# Shaping a nanobody against thymidylate kinase

The starting design is a 126-residue nanobody that sits against thymidylate kinase from Chloroflexota mainly through its CDR3 loop. Every structure and binding effect described here is computed rather than measured.

Target: MNKPASFFITFEGLDGCGKTLQSKRLHEYLKSADRKVLLLHEPGSTPLGEEISRLVKWHNTTDLSPITELFLFNASRAQLVQDTIKPALAEGSIVIVDRFTDSTLVYQGYGRGLDLELIRQVNDIALQGCQADLSILLDIPLEVANLRRKKTSDRFESEKSAFHRKLRAGYLELAENEPERWMVIDGTLEVDIITSIITEKVTLLLETTEE

Starting nanobody: QVQLQESGGGLVAAGGSLRLSCAASGNTEAIAETGWYRQAPGKERELVASIDDTGDTGYADSVKGRFTISRDNAKNTVYLAMASLKPEDTAVYYCAAAEEDFGYGPITDEDDYDYWGQGTQVTVSS

Modelled complex:
Amino acid sequence: MNKPASFFITFEGLDGCGKTLQSKRLHEYLKSADRKVLLLHEPGSTPLGEEISRLVKWHNTTDLSPITELFLFNASRAQLVQDTIKPALAEGSIVIVDRFTDSTLVYQGYGRGLDLELIRQVNDIALQGCQADLSILLDIPLEVANLRRKKTSDRFESEKSAFHRKLRAGYLELAENEPERWMVIDGTLEVDIITSIITEKVTLLLETTEE
Amino acid sequence: QVQLQESGGGLVAAGGSLRLSCAASGNTEAIAETGWYRQAPGKERELVASIDDTGDTGYADSVKGRFTISRDNAKNTVYLAMASLKPEDTAVYYCAAAEEDFGYGPITDEDDYDYWGQGTQVTVSS
């Protein structure tokens, strides 16, 4: 009794799905409830990880092979797991990570065509025995994300749209294969409704774990 | 809707400094990423600095160590402090903002920025 249980939560979804806002809201909610909680993001959250993030984001992706991306993302992840995630979980903290191993499966695997088993093997090395307890997918069709951002023309972006639909299908397949870990939320819902769904689920899971 | 207004451009001697401001108005809480682009005559527009809503920054190699991007959340304003200016920094500077972070994608694709300012001229004389 009285020791807060550790809990490892990840947020996943396409660009424009609202996961960054929702992860920040969950973090603030748990802090206001006097929980020890970290909010992290990938790639990044360590000095090495931020350098890797800048390297990947600032250079044109056509300069990086998919296998190179896989190793760079997992290098950042290995450092974050060792330095931050594992110690925090061992101390009974809640850890929230905005994008994690499932992003790599979706983007480098389903999106870029790398072999999924290869990605799983590399991810497993970086994980060092950690696994998310809950993974939250904010699922939103690209057309709805574009309307929310007031992008009304995509006639020159048909390849980009096809890529994003492939990623969305990848996320949904991952969630279907592990229904006990994943919570899929309709991202077209109002922001506050999504927040309530997330905070109610997390609170229930935390209460169950602590009993 | 978000509107962006740049200011602070002008003429400066080589080696000098300027600070550009990008004031945001409207639904500013939706902004996840803000960037400064520049376009020199006859050149393509290029991203020179970016800052996200957590304060993480990035810079193009051509401006590293000389330019600093920062944010004042109370004023909804993003700044670009430019030091050790060179004639090749002469360009129209544009503020741009996006409603979602770019995740695993590059941040240099201008089509991913939802809002743009009108631009402010910076001229560096030798």
């Amino acid at each position: 009794m009285n020791k807060p249980a550790s809990f490892f939560i990840t947020f996943e979804g396409l660009d424009g799905c609202g996961k960054t806002l929702q992860s920040k809201r969950l973090h603030e909610y748990l802090k206001s409830a006097d929980r020890k909680v970290l909010l992290l993001h990938e790639p990044g959250s360590t000095p090495l990880g931020e350098e890797i993030s800048r390297l990947v984001k600032w250079h044109n992706t056509t300069d990086l092979s998919p296998i190179t991306e896989l190793f760079l993302f997992n290098a950042s992840r290995a450092q974050l797991v060792q330095d931050t995630i594992k110690p925090a979980l061992a101390e009974g903290s809640i850890v929230i990570v905005d994008r994690f191993t499932d992003s790599t499966l979706v983007y480098q695997g389903y999106g870029r065509g790398l072999d999924l088993e290869l990605i799983r093997q590399v991810n497993d090395i970086a994980l060092q025995g950690c696994q998310a307890d809950l993974s939250i997918l904010l699922d939103i069709p690209l057309e709805v994300a574009n309307l929310r951002r007031k992008k009304t023309s995509d006639r020159f972006e048909s390849e980009k749209s096809a890529f994003h639909r492939k990623l969305r299908a990848g996320y949904l397949e991952l969630a279907e294969n592990e229904p006990e870990r994943w919570m899929v939320i309709d991202g077209t819902l109002e922001v506050d409704i999504i927040t309530s769904i997330i905070t109610e689920k997390v609170t229930l899971l935390l209460e169950t774990t602590e009993e | 809707q978000v509107q962006l207004q740049e200011s602070g451009g002008g003429l400066v001697a080589a080696g000098g400094s300027l600070r550009l401001s990008c004031a945001a108005s409207g639904n500013t809480e939706a902004i996840a990423e803000t960037g400064w682009y520049r376009q020199a005559p006859g050149k393509e527009r290029e991203l020179v600095a970016s800052i996200d809503d957590t304060g993480d920054t990035g810079y193009a190699d051509s401006v590293k160590g000389r330019f600093t991007i920062s944010r004042d959340n109370a004023k909804n304003t993003v700044y670009l402090a430019m030091a050790s200016l060179k004639p090749e920094d002469t360009a129209v500077y544009y503020c741009a903002a996006a409603e979602e972070d770019f995740g695993y994608g590059p941040i240099t694709d201008e089509d991913d920025y939802d809002y743009w300012g009108q631009g402010t001229q910076v001229t560096v004389s030798s």

Numbering runs sequentially along each chain, not by an antibody scheme, and residues are the binder's unless marked as the target's.

In CDR3, Y104 nestles among target residues including F73, R99 and Y107. I107 rests on target K57 and W58, with a backbone-to-backbone hydrogen bond to the lysine. E100 lies against the target's D15–G18 loop, and several aspartates pair with basic target side chains. The parent sequence for each step is the best design so far.

## Step 1: T108→N

Before T108→N goes on the order sheet, is it predicted to hurt binding?

Result: No, it is essentially neutral. This CDR3 threonine only grazes target K57 and W58, and asparagine grazes just the lysine, so little contact is at stake. The parent sequence stays.

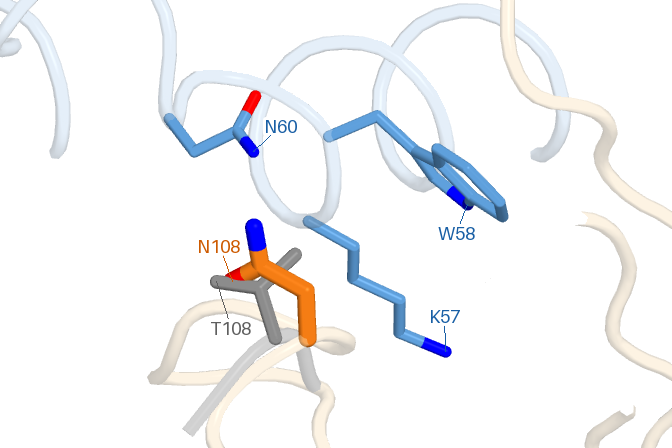
T108→N beside target K57, W58 and N60, with the old side chain gray, the new one orange and target residues blue. Throughout, dashed lines are the polar contacts of just the one model drawn; the description keeps to bonds found in a majority of the models.

## Step 2: E100→P

With E100→P, would the binder hold the target more firmly?

Result: No, far less firmly in the prediction, and E100 stays. Glutamate lies against target D15 and G16 and hydrogen-bonds to the backbone of target G18. Proline cannot make that side-chain bond and may distort CDR3, but the variant cannot be placed reliably enough to tell.

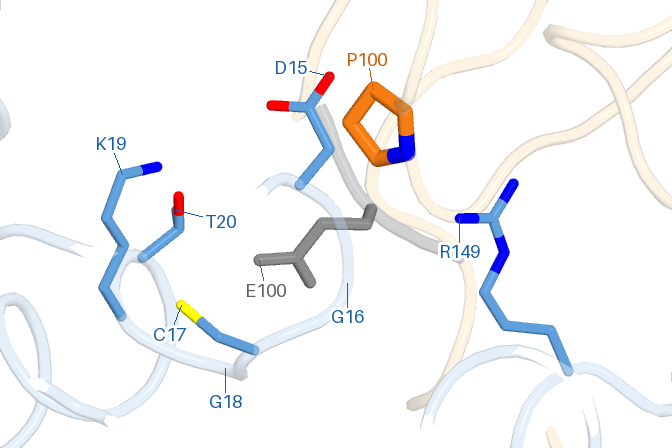
E100→P laid onto the parent's pose, beside target residues D15 through T20 and R149.

## Step 3: T54→F, D56→S and P106→K

Should you expect T54→F, D56→S and P106→K to leave binding intact, or change it?

Result: Predicted binding changes greatly for the better, and this becomes the parent sequence. In CDR2, T54 has no lasting contact, whereas phenylalanine reaches target T20, L39, H41 and D98. Serine replaces a negative charge near target E50 with hydrogen bonds to target H41 and E50. In CDR3, position 106 trades target T61 for H59.

Added packing and relief of repulsion are plausible causes, but no mutation is tested alone.

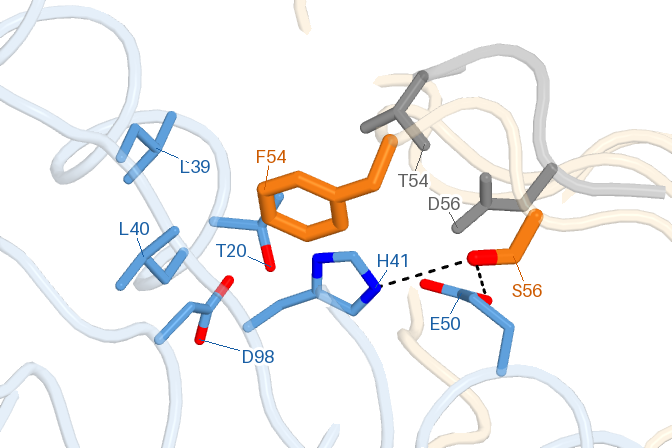
T54→F and D56→S with target T20, L39, H41, E50 and D98.

## Step 4: D101→L

Compared with the parent sequence, does the D101→L version bind better?

Result: Yes, predicted binding improves, and L101 joins the parent sequence. This CDR3 aspartate forms salt bridges with target K19 and R99 but also sits near the acidic target D15 and D98. Leucine instead leans on target H41, while CDR1 gains contacts with target T20 and K24. An uncharged side chain may suit this mixed-charge patch better, even without the salt bridges.

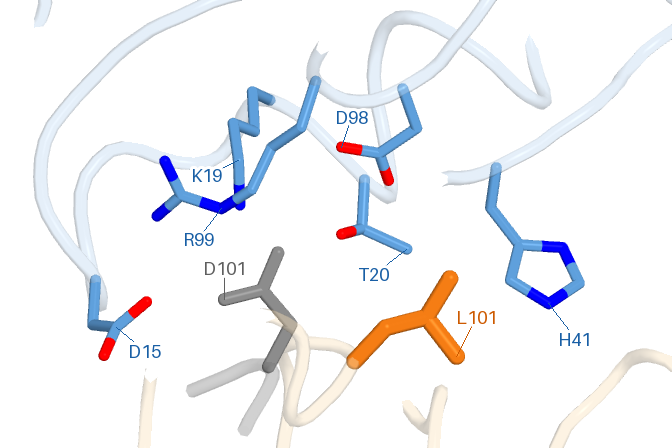
D101→L among target D15, K19, H41, D98 and R99.

## Step 5: G58→A, F102→P and T108→S

Before you order G58→A, F102→P and T108→S together, do they hurt binding?

Result: Yes, predicted binding suffers badly, and none is kept. A58 gains contact with target R54, P102 only brushes the target K57 that phenylalanine rests against, and position 108 has no stable partner either way. I107 loses its backbone bond and packing, which suggests a disturbed CDR3 without identifying the mutation responsible.

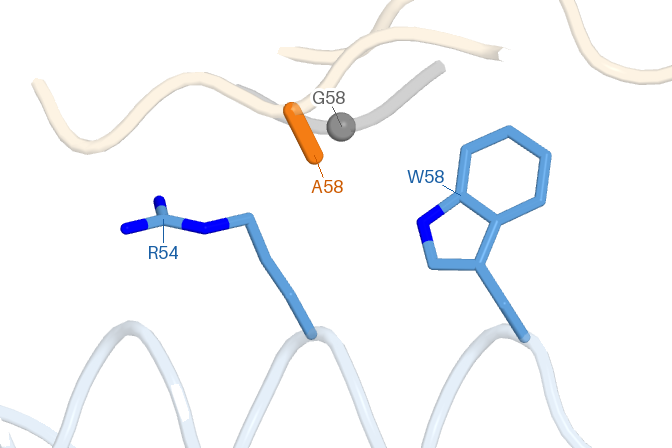
G58→A beside target R54 and W58.

## Step 6: I107→L

Would I107→L give a firmer hold on the target?

Result: No, the modelled hold is weaker, and I107 stays. Leucine keeps the backbone bond and still touches target K57 and W58, so its own contacts do not explain the decline. Its different branching may shift other residues: E33 loses a salt bridge to target K57, and T57 a hydrogen bond to target R54.

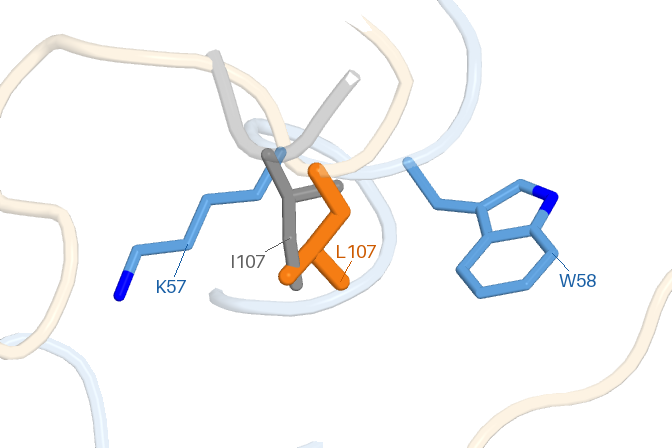
I107→L beside target K57 and W58.

## Step 7: F102→P

Does F102→P alone leave binding intact, or change it?

Result: It changes predicted binding for the worse and is dropped. Like phenylalanine, proline contacts target K57, but I107 loses its backbone bond to that lysine and its contact with target W58. Both losses also occur in step 5, suggesting that proline constrains CDR3 unfavorably.

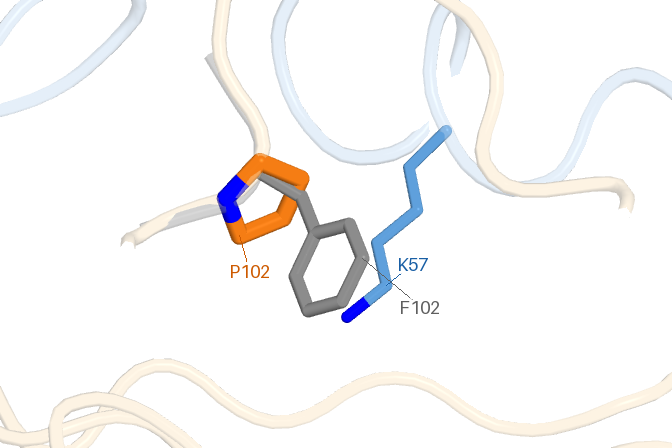
F102→P beside target K57.

## Step 8: E29→T, A32→V and G103→D

Does the version with E29→T, A32→V and G103→D improve on the parent sequence?

Result: No, computed binding declines sharply, and the set is discarded. In CDR1, E29 touches target L21, bonds through its backbone to target K24 and pairs with target R25, whereas threonine makes only glancing contact. V32, like alanine, touches target T20. D103 brings charge and bulk beside Y104, and the binder shifts. The mutations' separate effects remain unknown.

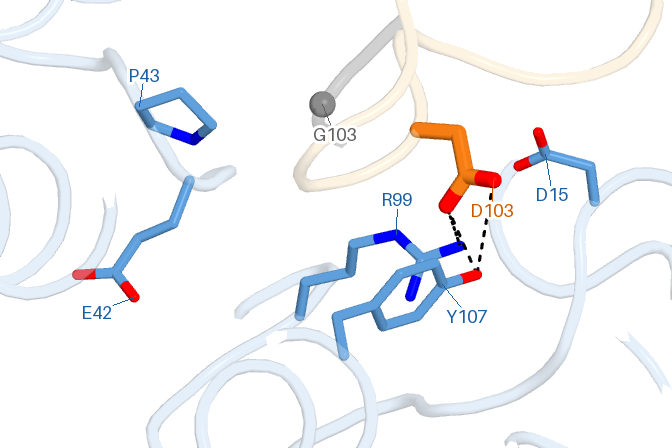
G103→D with target D15, E42, P43, R99 and Y107.

## Step 9: G58→A

If you order G58→A by itself, does it hurt binding?

Result: Yes, predicted binding suffers, and G58 stays. This CDR2 glycine only skims target W58, while alanine presses against target R54 and W58. Meanwhile, D114 loses its packing and salt bridge with target R149. The added methyl may nudge the binder, gaining contact locally at a cost elsewhere.

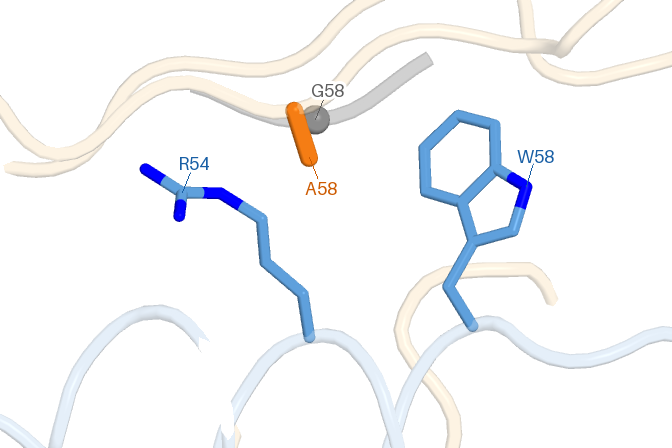
G58→A with target R54 and W58.

## Step 10: E110→P

Would a binder carrying E110→P hold on more firmly?

Result: No, it is predicted to hold about as firmly, so the parent sequence stands. Neither residue keeps contact with the target. Neighboring D109 loses its salt bridge to target K160, apparently at little cost.

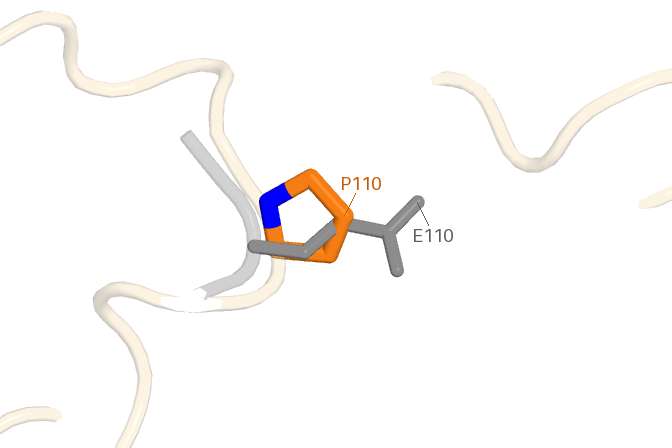
E110→P, with no target residue near enough to draw.

## Step 11: D112→Y

Should D112→Y leave binding intact, or change it?

Result: Predicted binding is left intact, and the mutation is not adopted. This CDR3 aspartate pairs with target K151 but lies near the acidic target D15, while tyrosine finds no consistent partner. Losing an attraction and a repulsion together may roughly cancel out.

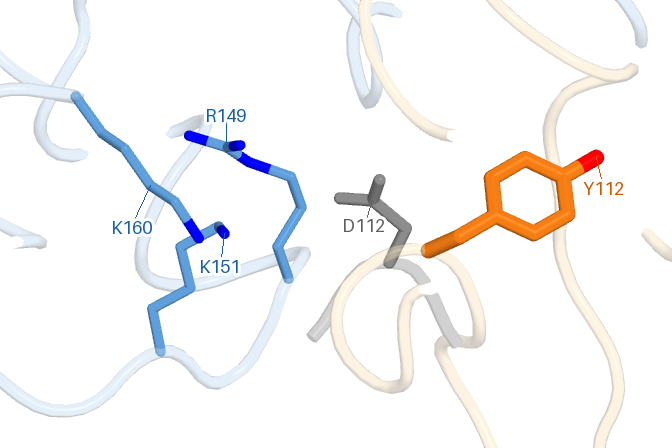
D112→Y with target R149, K151 and K160.

## Step 12: D109→Y

Against the parent sequence, does D109→Y improve binding?

Result: No, computed binding is on a par, and D109 stays. Tyrosine gives up the salt bridge to target K160 without finding a lasting contact. The pose shifts, gaining some contacts and losing others. As in step 10, that bridge looks dispensable.

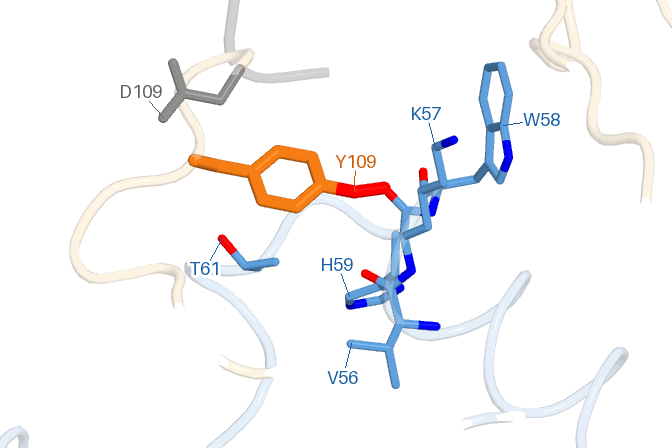
D109→Y, with the parent laid onto the new pose, near target V56 through H59 and T61.

## Step 13: D109→E

Before D109→E is ordered, is it expected to hurt binding?

Result: Yes, predicted binding suffers, so it is dropped. Glutamate keeps the charge but loses the bridge to target K160. Tyrosine loses it too without penalty, so a likelier cause is that I107 here loses its backbone bond and packing with target K57.

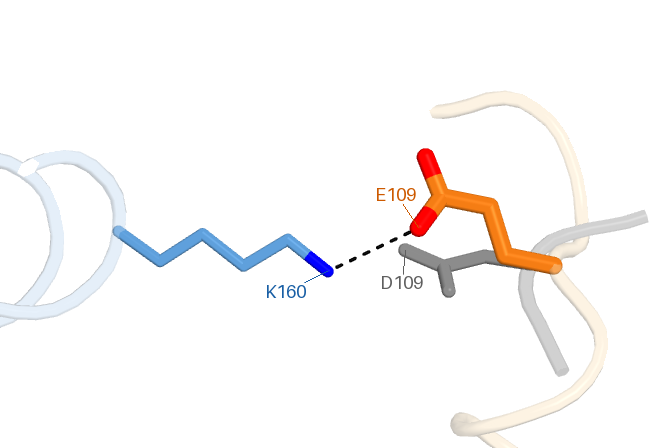
D109→E near target K160.

## Step 14: E29→W, D53→R and S56→Y

Would E29→W, D53→R and S56→Y together tighten the hold?

Result: No, the predicted hold is far weaker, and the parent sequence stays. E29 and D53 form salt bridges with target R25 and K24, respectively, and S56 hydrogen-bonds to target E50. All three replacements are bulkier, and arginine reverses a charge facing lysine. Crowding or repulsion could be responsible, but the variant has no reliable pose to inspect.

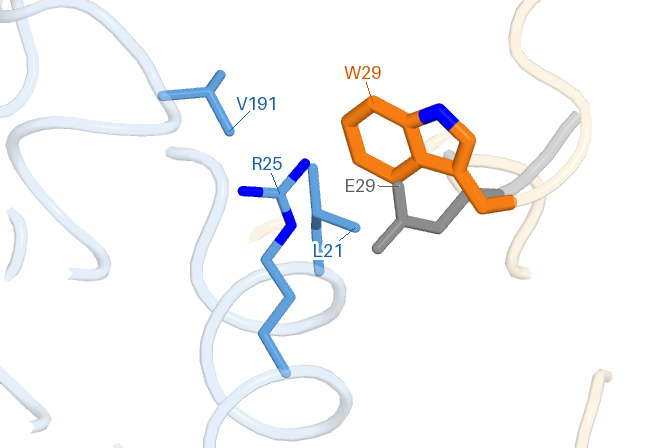
E29→W laid onto the parent's pose, near target L21, R25 and V191.

## Step 15: G105→Y

Would you expect G105→Y to leave binding intact, or change it?

Result: Modelled binding changes for the worse, and G105 stays. Glycine hardly meets target K57, whereas tyrosine reaches target Y107, R112 and F163. However, I107 loses its bond and packing with target K57, so fitting the ring may pull CDR3 out of place.

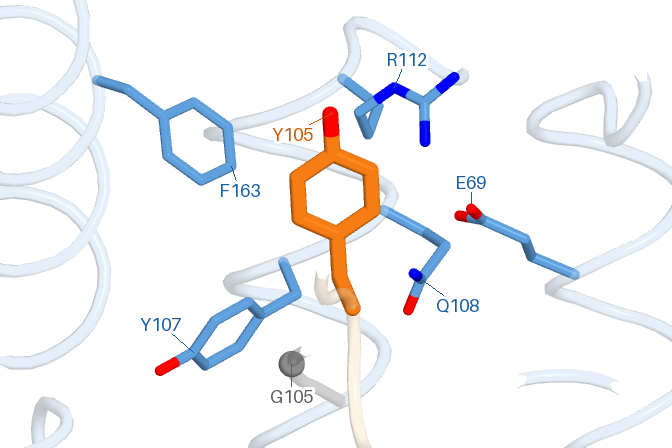
G105→Y, with the parent laid onto the new pose, near target Y107, R112 and F163.

## The resulting design

The best design carries T54→F, D56→S, D101→L and P106→K. It is predicted to bind far better than the start, with a confidently modelled interface.

Final nanobody: QVQLQESGGGLVAAGGSLRLSCAASGNTEAIAETGWYRQAPGKERELVASIDDFGSTGYADSVKGRFTISRDNAKNTVYLAMASLKPEDTAVYYCAAAEELFGYGKITDEDDYDYWGQGTQVTVSS

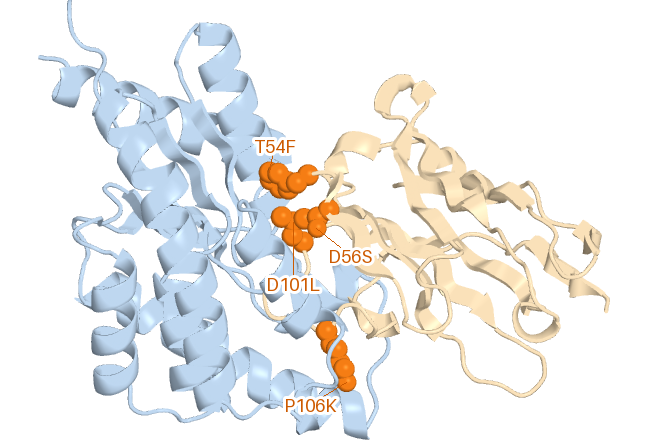
The whole final complex, with the target pale blue, the binder pale orange and the mutated side chains as orange spheres.

## What this target wants

The predictions favor an interface built around CDR3: acidic E100 at the target's D15–T20 stretch, aromatic Y104 among target F73, R99 and Y107, F102 on target K57, and β-branched I107 on target K57 and W58. Near target H41, they favor leucine over aspartate at 101. They also favor aromatic F54 and small, neutral S56, though only as a set with K106. Acidic E29, D53 and D114 complement target R25, K24 and R149, while the salt bridges of D109 and D112 appear expendable.

The predictions disfavor proline at 100 or 102, leucine at 107, and the larger side chains tried at G58 and G105. Above all, they favor preserving the backbone bond between I107 and target K57, since every variant seen to lose it fares worse, even when it gains other contacts.